Fitting a helical minibinder to a sigma-70 region 2 domain

Arginine poses a double problem for a binder: its charged tip pairs with acids or water, while its hydrocarbon stem can lie against nonpolar groups. The site considered here, on an RNA polymerase sigma-70 region 2 domain-containing protein from Deinococcus, mixes arginines with aromatic and aliphatic side chains, so a binder has to accommodate both charge and oily surface.

Target sequence: MTQRVDARTDEGLLQGMAQQDAAALMELYRRYGGQSLALARQYGFPEPEQVVEDGFLLLFRSVEGFSRCSLPAAVWIVGMLHRHCYTWSPLRTRPRQSALFLNRFDKSGSDPE

Starting minibinder: MDLEEKLEILDELFEDFDAQMERAEELQDLLDENPDDPAISAKRSRLPQAVAAILDALPKAMKPIKDEMDRIDREEEARRRRRRR

Computed backbone of the complex, before any changes:
Amino acid sequence: MTQRVDARTDEGLLQGMAQQDAAALMELYRRYGGQSLALARQYGFPEPEQVVEDGFLLLFRSVEGFSRCSLPAAVWIVGMLHRHCYTWSPLRTRPRQSALFLNRFDKSGSDPE
Amino acid sequence: MDLEEKLEILDELFEDFDAQMERAEELQDLLDENPDDPAISAKRSRLPQAVAAILDALPKAMKPIKDEMDRIDREEEARRRRRRR
Repeated sequence: MTQRVDARTDEGLLQGMAQQDAAALMELYRRYGGQSLALARQYGFPEPEQVVEDGFLLLFRSVEGFSRCSLPAAVWIVGMLHRHCYTWSPLRTRPRQSALFLNRFDKSGSDPE
Repeated sequence: MDLEEKLEILDELFEDFDAQMERAEELQDLLDENPDDPAISAKRSRLPQAVAAILDALPKAMKPIKDEMDRIDREEEARRRRRRR
């Protein structure tokens, strides 16, 4: 069984997703999935597959927003994936929790700052 | 620059991203009401460069944070291995 090549542009895929075309979502995942896994690893996800899948579902749910902005499709896709990854990122929470923990206990004078 | 300051830079980049996306919706609403207004169209046409600039800055802001997290992870693993002996 041969996989069909989808000839649509990235913009055409996003327009198809706005019309509930799940095949357009799958093709977008084929094009951007590798880049998305690498991006998720930059945010500190050791097993990035779930956050990437959730990111593409976010794109599918949010695609009406693409039609209401003047962003190139690649900028919108990559920007939304960055935003999604940051929301859940270990980089954002792990270092801040460590810093907040130290600050919370430093008031005893045992270890300033 | 300490880690908290690096994280604040990253937070600010995403606050800017969120603000640009919100601004895109506001400008589109204004354009829907005023489709021939050249000032609205001009502001809207600048959004791609503004967003692209934020995206270009993200890897540079993330790298020192990720490097520190990787260093901490390696040190934590080394401590666990020593404690097992």

The binder lays two helices across the site. On the first, Phe14 and Phe17 meet target Arg83, while Glu25, Asp29 and Asp32 form salt bridges with target Arg68. The second runs from target Ser70, past Val75 and His82, to Leu91 and Arg94. All structures and binding effects described here come from computation, not measurement. Each mutant is made from the running best, initially the starting design.

Q: What does F14I, in the first helix, do?

A: The modelled interface improves, and this mutant becomes the running best. Phe14 lies against target Tyr43, His82, Arg83 and Tyr86, whereas Ile14 keeps only Arg83 and Tyr86. Losing contacts does not explain a gain, but a compact, branched side chain may fit here more comfortably than a ring.

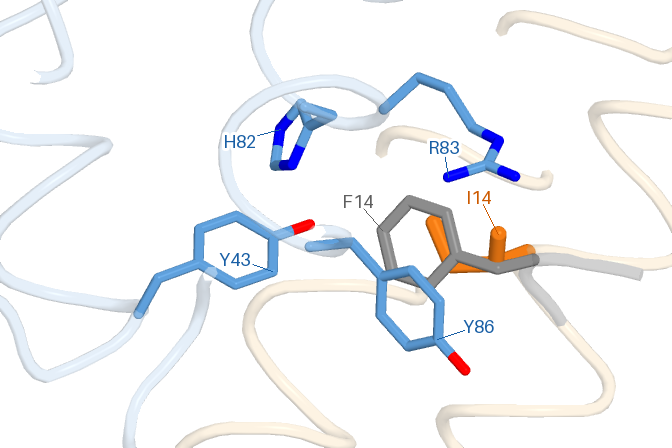
F14I, with the old side chain in gray, the new one in orange, and target Tyr43, His82, Arg83 and Tyr86 in blue. The close-ups each come from a single predicted structure, whose polar contacts are dashed; the text goes by what most predictions agree on, which may be fewer bonds.

Q: How does M69R, in the second helix, fare?

A: The modelled interface is about the same, so Met69 stays. Methionine touches target Pro90, Leu91, Arg94 and Pro95. Arginine retains Leu91 and hydrogen-bonds to the Thr93 backbone, perhaps offsetting the lost packing.

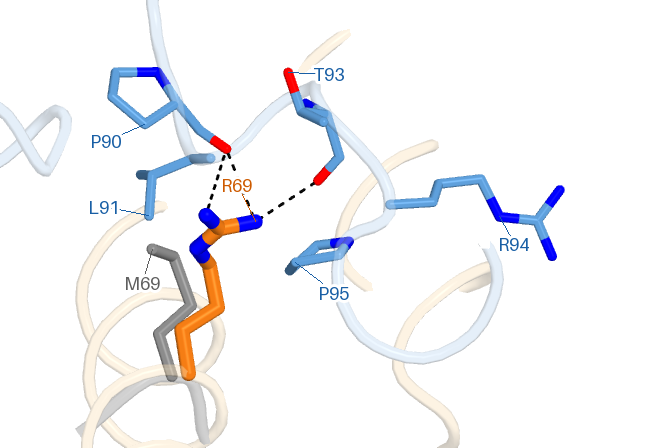
M69R beside target Pro90, Leu91, Thr93, Arg94 and Pro95.

Q: What follows from R44Y, near the other end of that helix?

A: The modelled interface deteriorates sharply. Tyr44 still touches target Ser70, hydrogen-bonding to its backbone, but binder Asp32 loses its salt bridge to target Arg68. A rigid ring may disturb how this end of the binder settles.

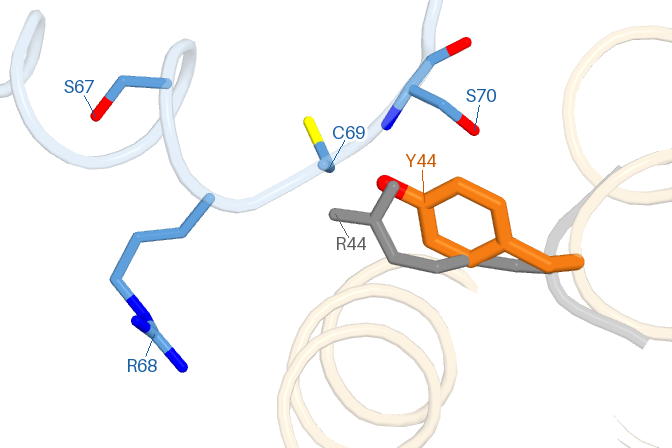
R44Y with target Ser67, Arg68, Cys69 and Ser70.

Q: What about F17L+D29N+P48A+V51S, spread over both helices?

A: The modelled interface deteriorates. Leu17 loses target Arg83, Asn29 gives up the Arg68 salt bridge, Ala48 loses Leu71, and Ser51 only grazes Leu71 and Val75. Charge pairing and nonpolar cover shrink together, so no single replacement can be blamed.

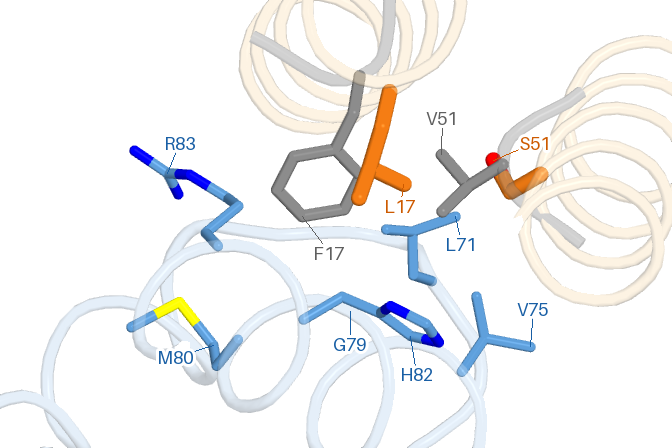
F17L and V51S near target Leu71, Val75, Gly79 and Arg83.

Q: How does the design respond to L10A+D11L+F17V+R44Y?

A: The modelled interface deteriorates severely, and no reliable binding arrangement emerges. In the running best, Leu10 and Asp11 engage target Tyr86, Asp11 also pairs with Arg96, and Phe17 covers Gly79 and Arg83. Smaller or uncharged side chains could sacrifice these contacts, although R44Y is very costly even alone.

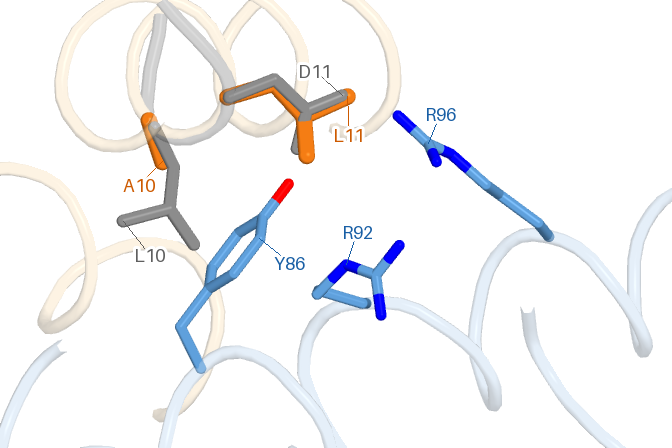
D11L and L10A laid onto the earlier design's pose, beside target Tyr86, Arg92 and Arg96.

Q: What comes of F17W+Q28H+P48N+L58I?

A: There is a large deterioration in the modelled interface. Trp17 adds contact with target Val75, His28 adds Cys69, and Ile58 keeps His82. However, Asn48 loses target Leu71, and binder Asp29 and Asp32 both part from Arg68. Those losses may outweigh the added packing.

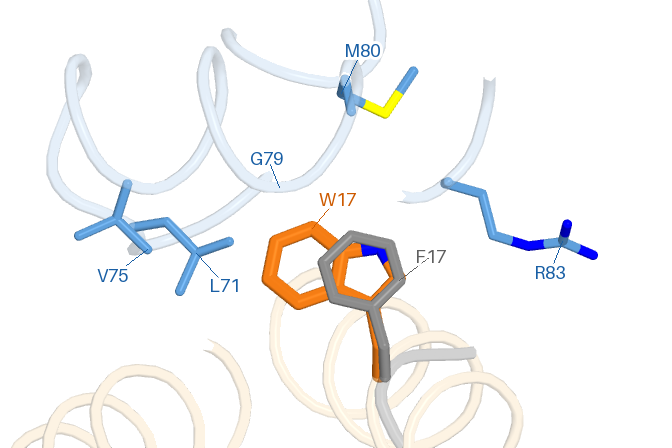
F17W among target Leu71, Val75, Gly79, Met80 and Arg83.

Q: Does I72L, late in the second helix, make a difference?

A: The modelled interface hardly changes, and Ile72 stays. Neither isomer touches the target steadily, although binder Arg44 gains a hydrogen bond involving the backbone with target Ser70.

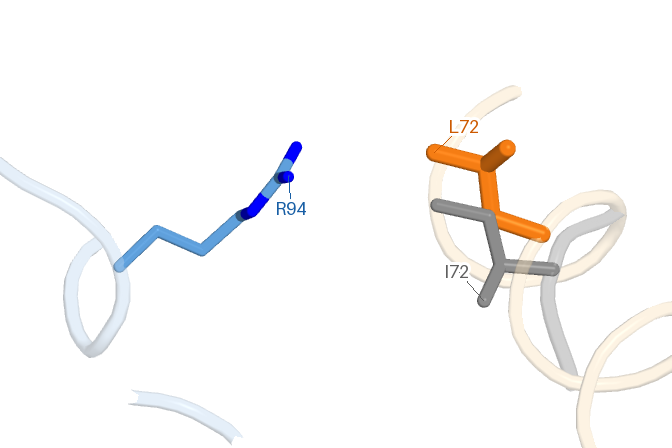
I72L and target Arg94.

Q: Where does I14V+E25Q+D32Q+P48M lead?

A: The modelled interface deteriorates greatly. Val14 keeps target Arg83 and Tyr86, but Met48 loses Leu71. The neutral glutamines cannot form salt bridges with target Arg68, and the bridge from binder Asp29 disappears too. Dismantling this acidic cluster is a plausible cause, despite new hydrogen bonding between binder Ala24 and target Ser70.

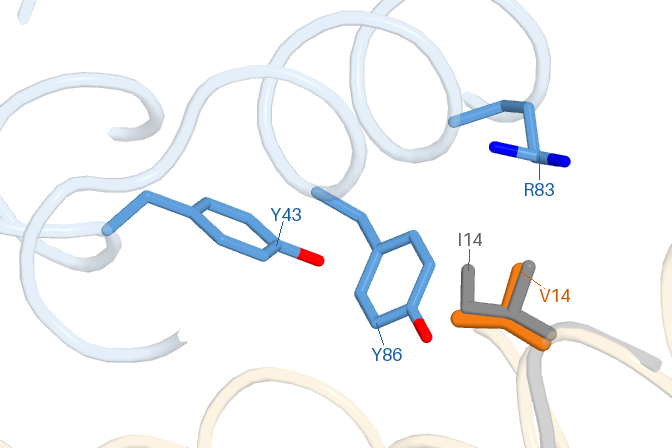
I14V beside target Tyr43, Arg83 and Tyr86.

Q: What happens with Q28Y+M62I+M69R+D73E?

A: The modelled interface deteriorates drastically, leaving the binder's placement uncertain. Beforehand, Gln28 touches target Arg68, both methionines meet Leu91, and Asp73 pairs with Arg94. M69R alone is roughly neutral, which points to the other replacements or their combination, but there are no dependable new contacts to inspect.

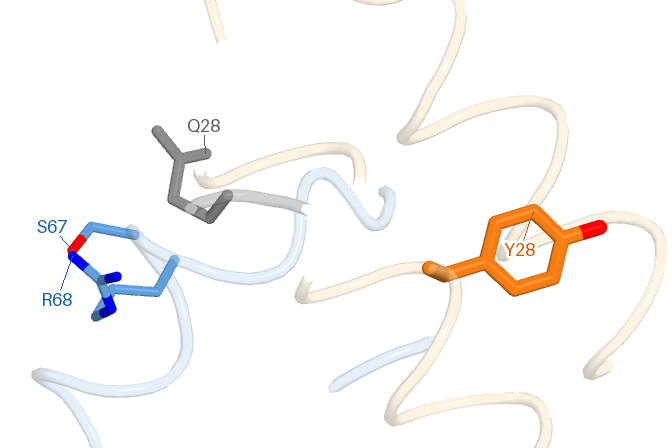
Q28Y laid onto the earlier design's pose, near target Ser67 and Arg68.

Q: What is the effect of A52V, in the second helix?

A: The modelled interface holds level, and Ala52 stays. Valine rests against target Val75, which alanine only brushes, yet the extra nonpolar contact brings no clear predicted benefit.

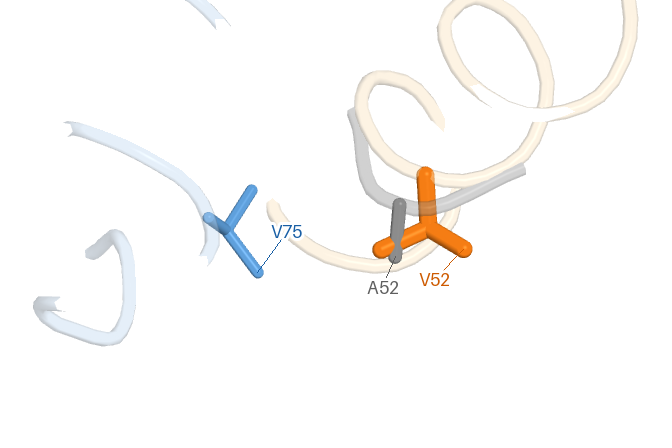
A52V next to target Val75.

Q: How does I14M+M21F+P48N+D73E turn out?

A: The modelled interface deteriorates. Met14 keeps the same partners, and Phe21 extends to target Trp76 and Met80. Meanwhile Asn48 loses target Leu71, Glu73 no longer pairs with Arg94, and binder Glu25 separates from Arg68. The ring's wider reach apparently does not compensate.

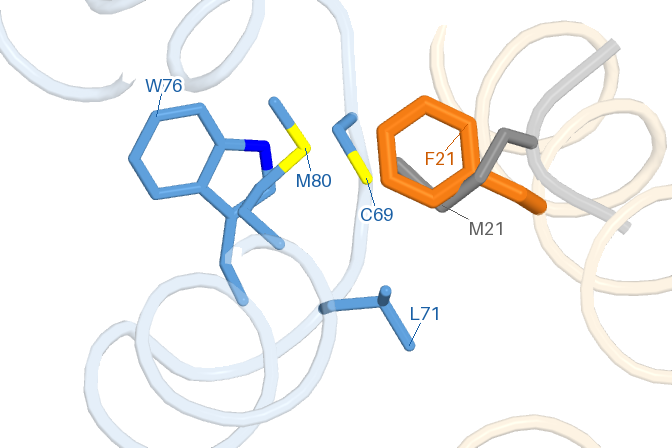
M21F with target Cys69, Leu71, Trp76 and Met80.

Q: And E4K+M21Q+R44F+P48L?

A: The modelled interface deteriorates steeply. Reversing the charge at binder position 4 removes the salt bridge to target Arg96. Polar Gln21 merely skims Cys69 and Leu71, Phe44 loses the hydrogen bond to Ser70, and Leu48 loses Leu71. Binder Asp29 and Asp32 also release target Arg68, so several causes are possible.

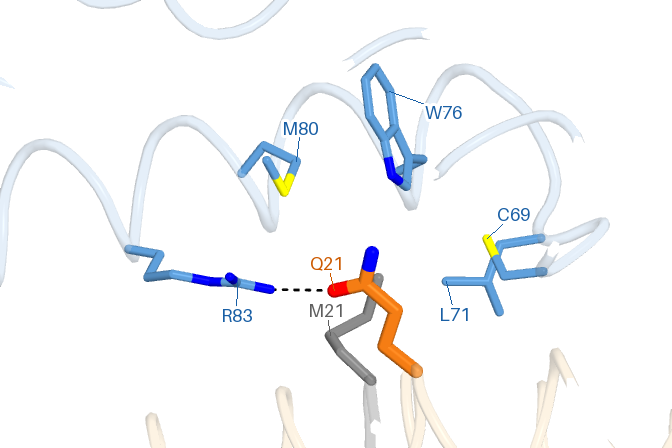
M21Q among target Cys69, Leu71, Trp76, Met80 and Arg83.

Q: What does L3W+E8D+F17W+M62I do?

A: The modelled interface improves, and all four replacements join Ile14 in the running best. Where Leu3 touches only target Pro95, the broad ring of Trp3 also covers Leu91 and Arg94, and binder Glu4 now pairs with Arg94. Trp17 adds target Met80 to Gly79 and Arg83, plausibly using room left by glycine's lack of a side chain. Ile62 keeps target Gln42 and Tyr43 but loses Leu91, and Asp8 has no steady partner.

The tryptophans are a tempting explanation, but neither is tested alone. F17W and M62I also each occur in a mutant that fares very poorly, so the accompanying replacements matter.

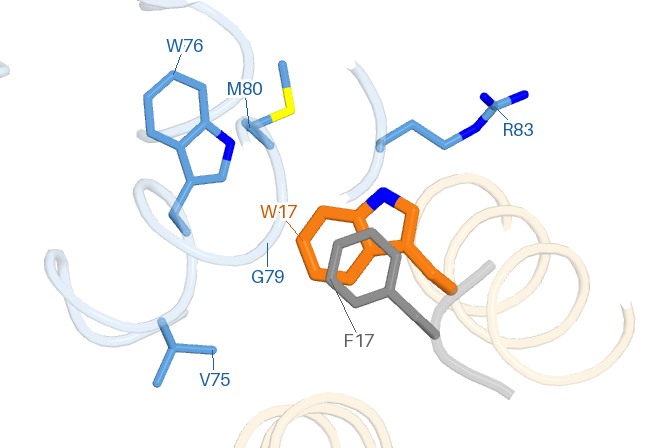
F17W beside target Val75, Trp76, Gly79, Met80 and Arg83.

Q: What does lengthening a first-helix acid with D11E bring?

A: The modelled interface is essentially unchanged, and Asp11 stays. Glutamate still lies against target Tyr86 but drops the hydrogen bond, suggesting that this bond is dispensable.

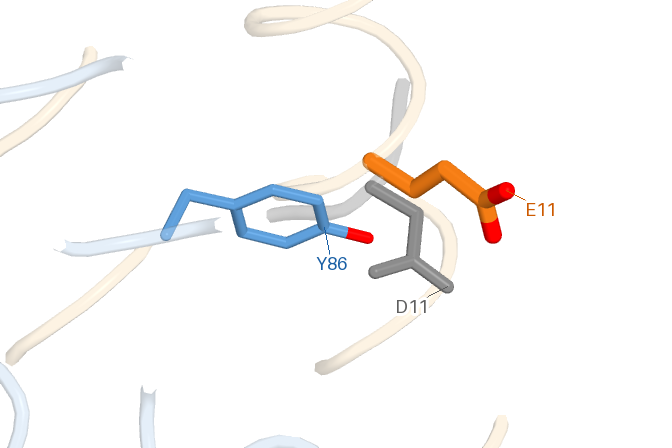
D11E next to target Tyr86.

Q: How about A24S, farther along that helix?

A: The modelled interface stays much as it is, so Ala24 remains. Alanine sits against target Cys69, while the more polar serine only brushes Arg68, Cys69 and Ser70. Gains elsewhere, including binder Trp3 meeting target Thr93, may balance this.

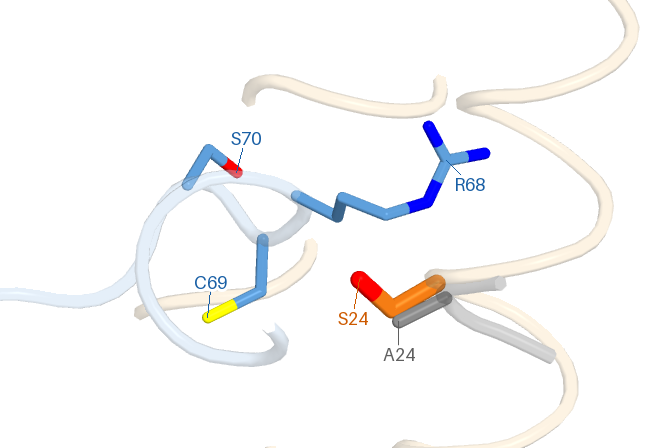
A24S near target Arg68, Cys69 and Ser70.

Q: Does V51I, in the second helix, shift anything?

A: The modelled interface is comparable, and Val51 stays. Both branched side chains contact target Leu71 and Val75, so this nonpolar patch seems to accept an extra carbon without rewarding it.

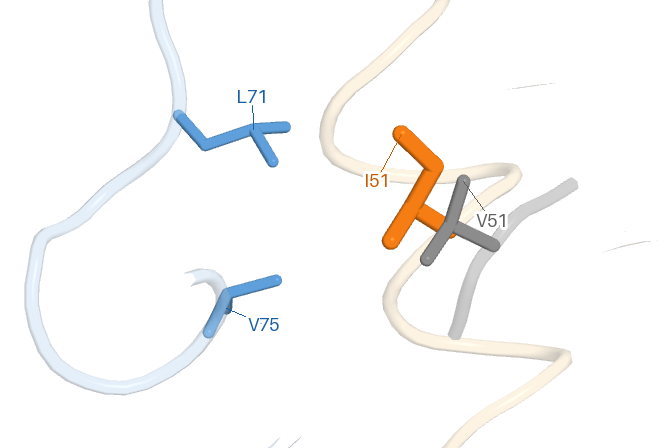
V51I with target Leu71 and Val75.

Q: What results from L58R, midway along that helix?

A: The modelled interface deteriorates severely, with no trustworthy bound arrangement. Leu58 rests against target His82. A longer, charged side chain probably struggles to fit and stay hydrated there, and nearby target Arg83 may repel it.

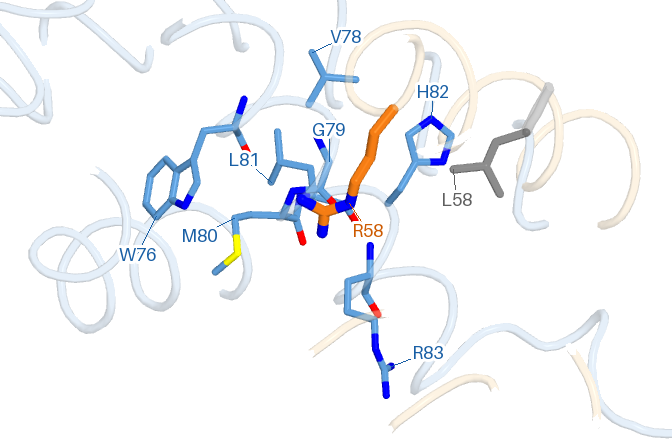
L58R laid onto the earlier design's pose, near target Val78, Gly79, His82 and Arg83.

Q: What if the first helix is trimmed with I14A?

A: The modelled interface deteriorates. Ala14 keeps target Tyr86 but loses Arg83. Binder Leu55 also loses target Val78, and target Arg94 switches from binder Glu4 to Asp73. Together with F14I, this suggests that an intermediate size suits position 14.

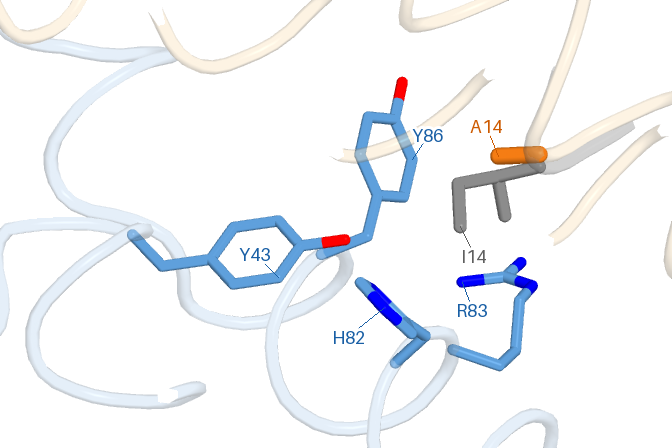
I14A among target Tyr43, His82, Arg83 and Tyr86.

Q: How does R44N, in the second helix, compare?

A: The modelled interface shows little change, and Arg44 stays. Asparagine no longer packs against target Ser70 but keeps a hydrogen bond to it, while binder Leu47 gains contact with target Leu71. Positive charge therefore seems unnecessary here, and the cost of R44Y more likely reflects the ring's shape.

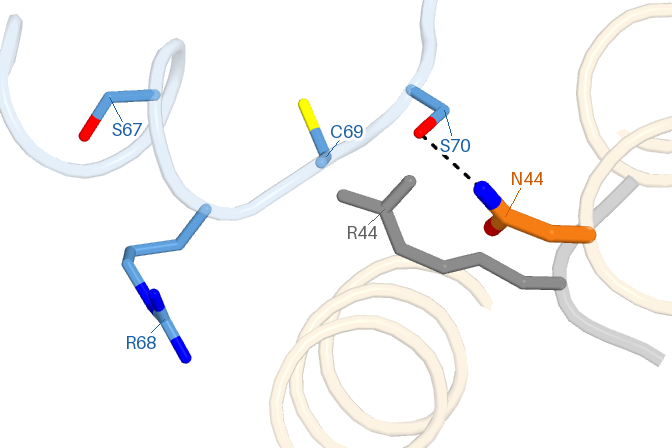
R44N beside target Ser67, Arg68, Cys69 and Ser70.

The best design overall carries L3W+E8D+F14I+F17W+M62I. Its modelled interface improves on the starting one and is predicted with confidence.

Final sequence: MDWEEKLDILDELIEDWDAQMERAEELQDLLDENPDDPAISAKRSRLPQAVAAILDALPKAIKPIKDEMDRIDREEEARRRRRRR

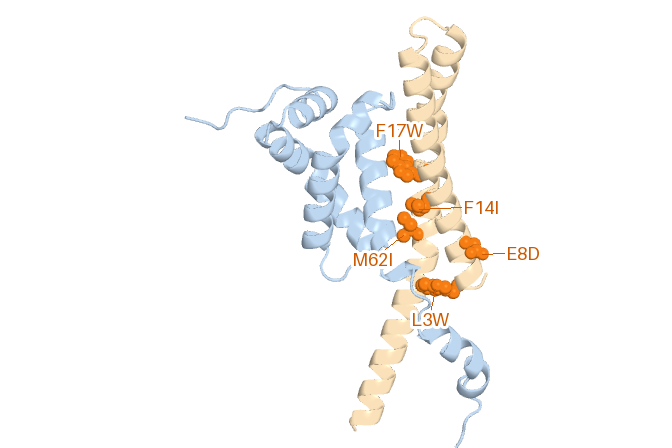
The whole final complex, with the target in pale blue, the binder in pale orange, and side chains that differ from the start as orange spheres.

The predictions favor a binder with a well-fitted nonpolar center: medium-sized Ile14 against target Arg83 and Tyr86, Leu58 against His82, and valine or isoleucine at position 51 against Leu71 and Val75. They also favor Trp3 over target Leu91, Arg94 and Pro95, and Trp17 over Gly79, Met80 and Arg83, although the support comes from a combined mutant.

Around that center, the favored design meets arginines with acids: binder Glu4 faces target Arg94, Asp18 faces Arg83, and Glu25, Asp29 and Asp32 face Arg68. Every mutant seen to lose a salt bridge to Arg68 deteriorates. So does every mutant that replaces binder Pro48, each losing that position's contact with target Leu71, though always alongside other replacements. At binder position 44, arginine or asparagine supplies a hydrogen bond to target Ser70. The predictions argue against an aromatic ring there, against arginine at position 58, and against shrinking position 14 to alanine.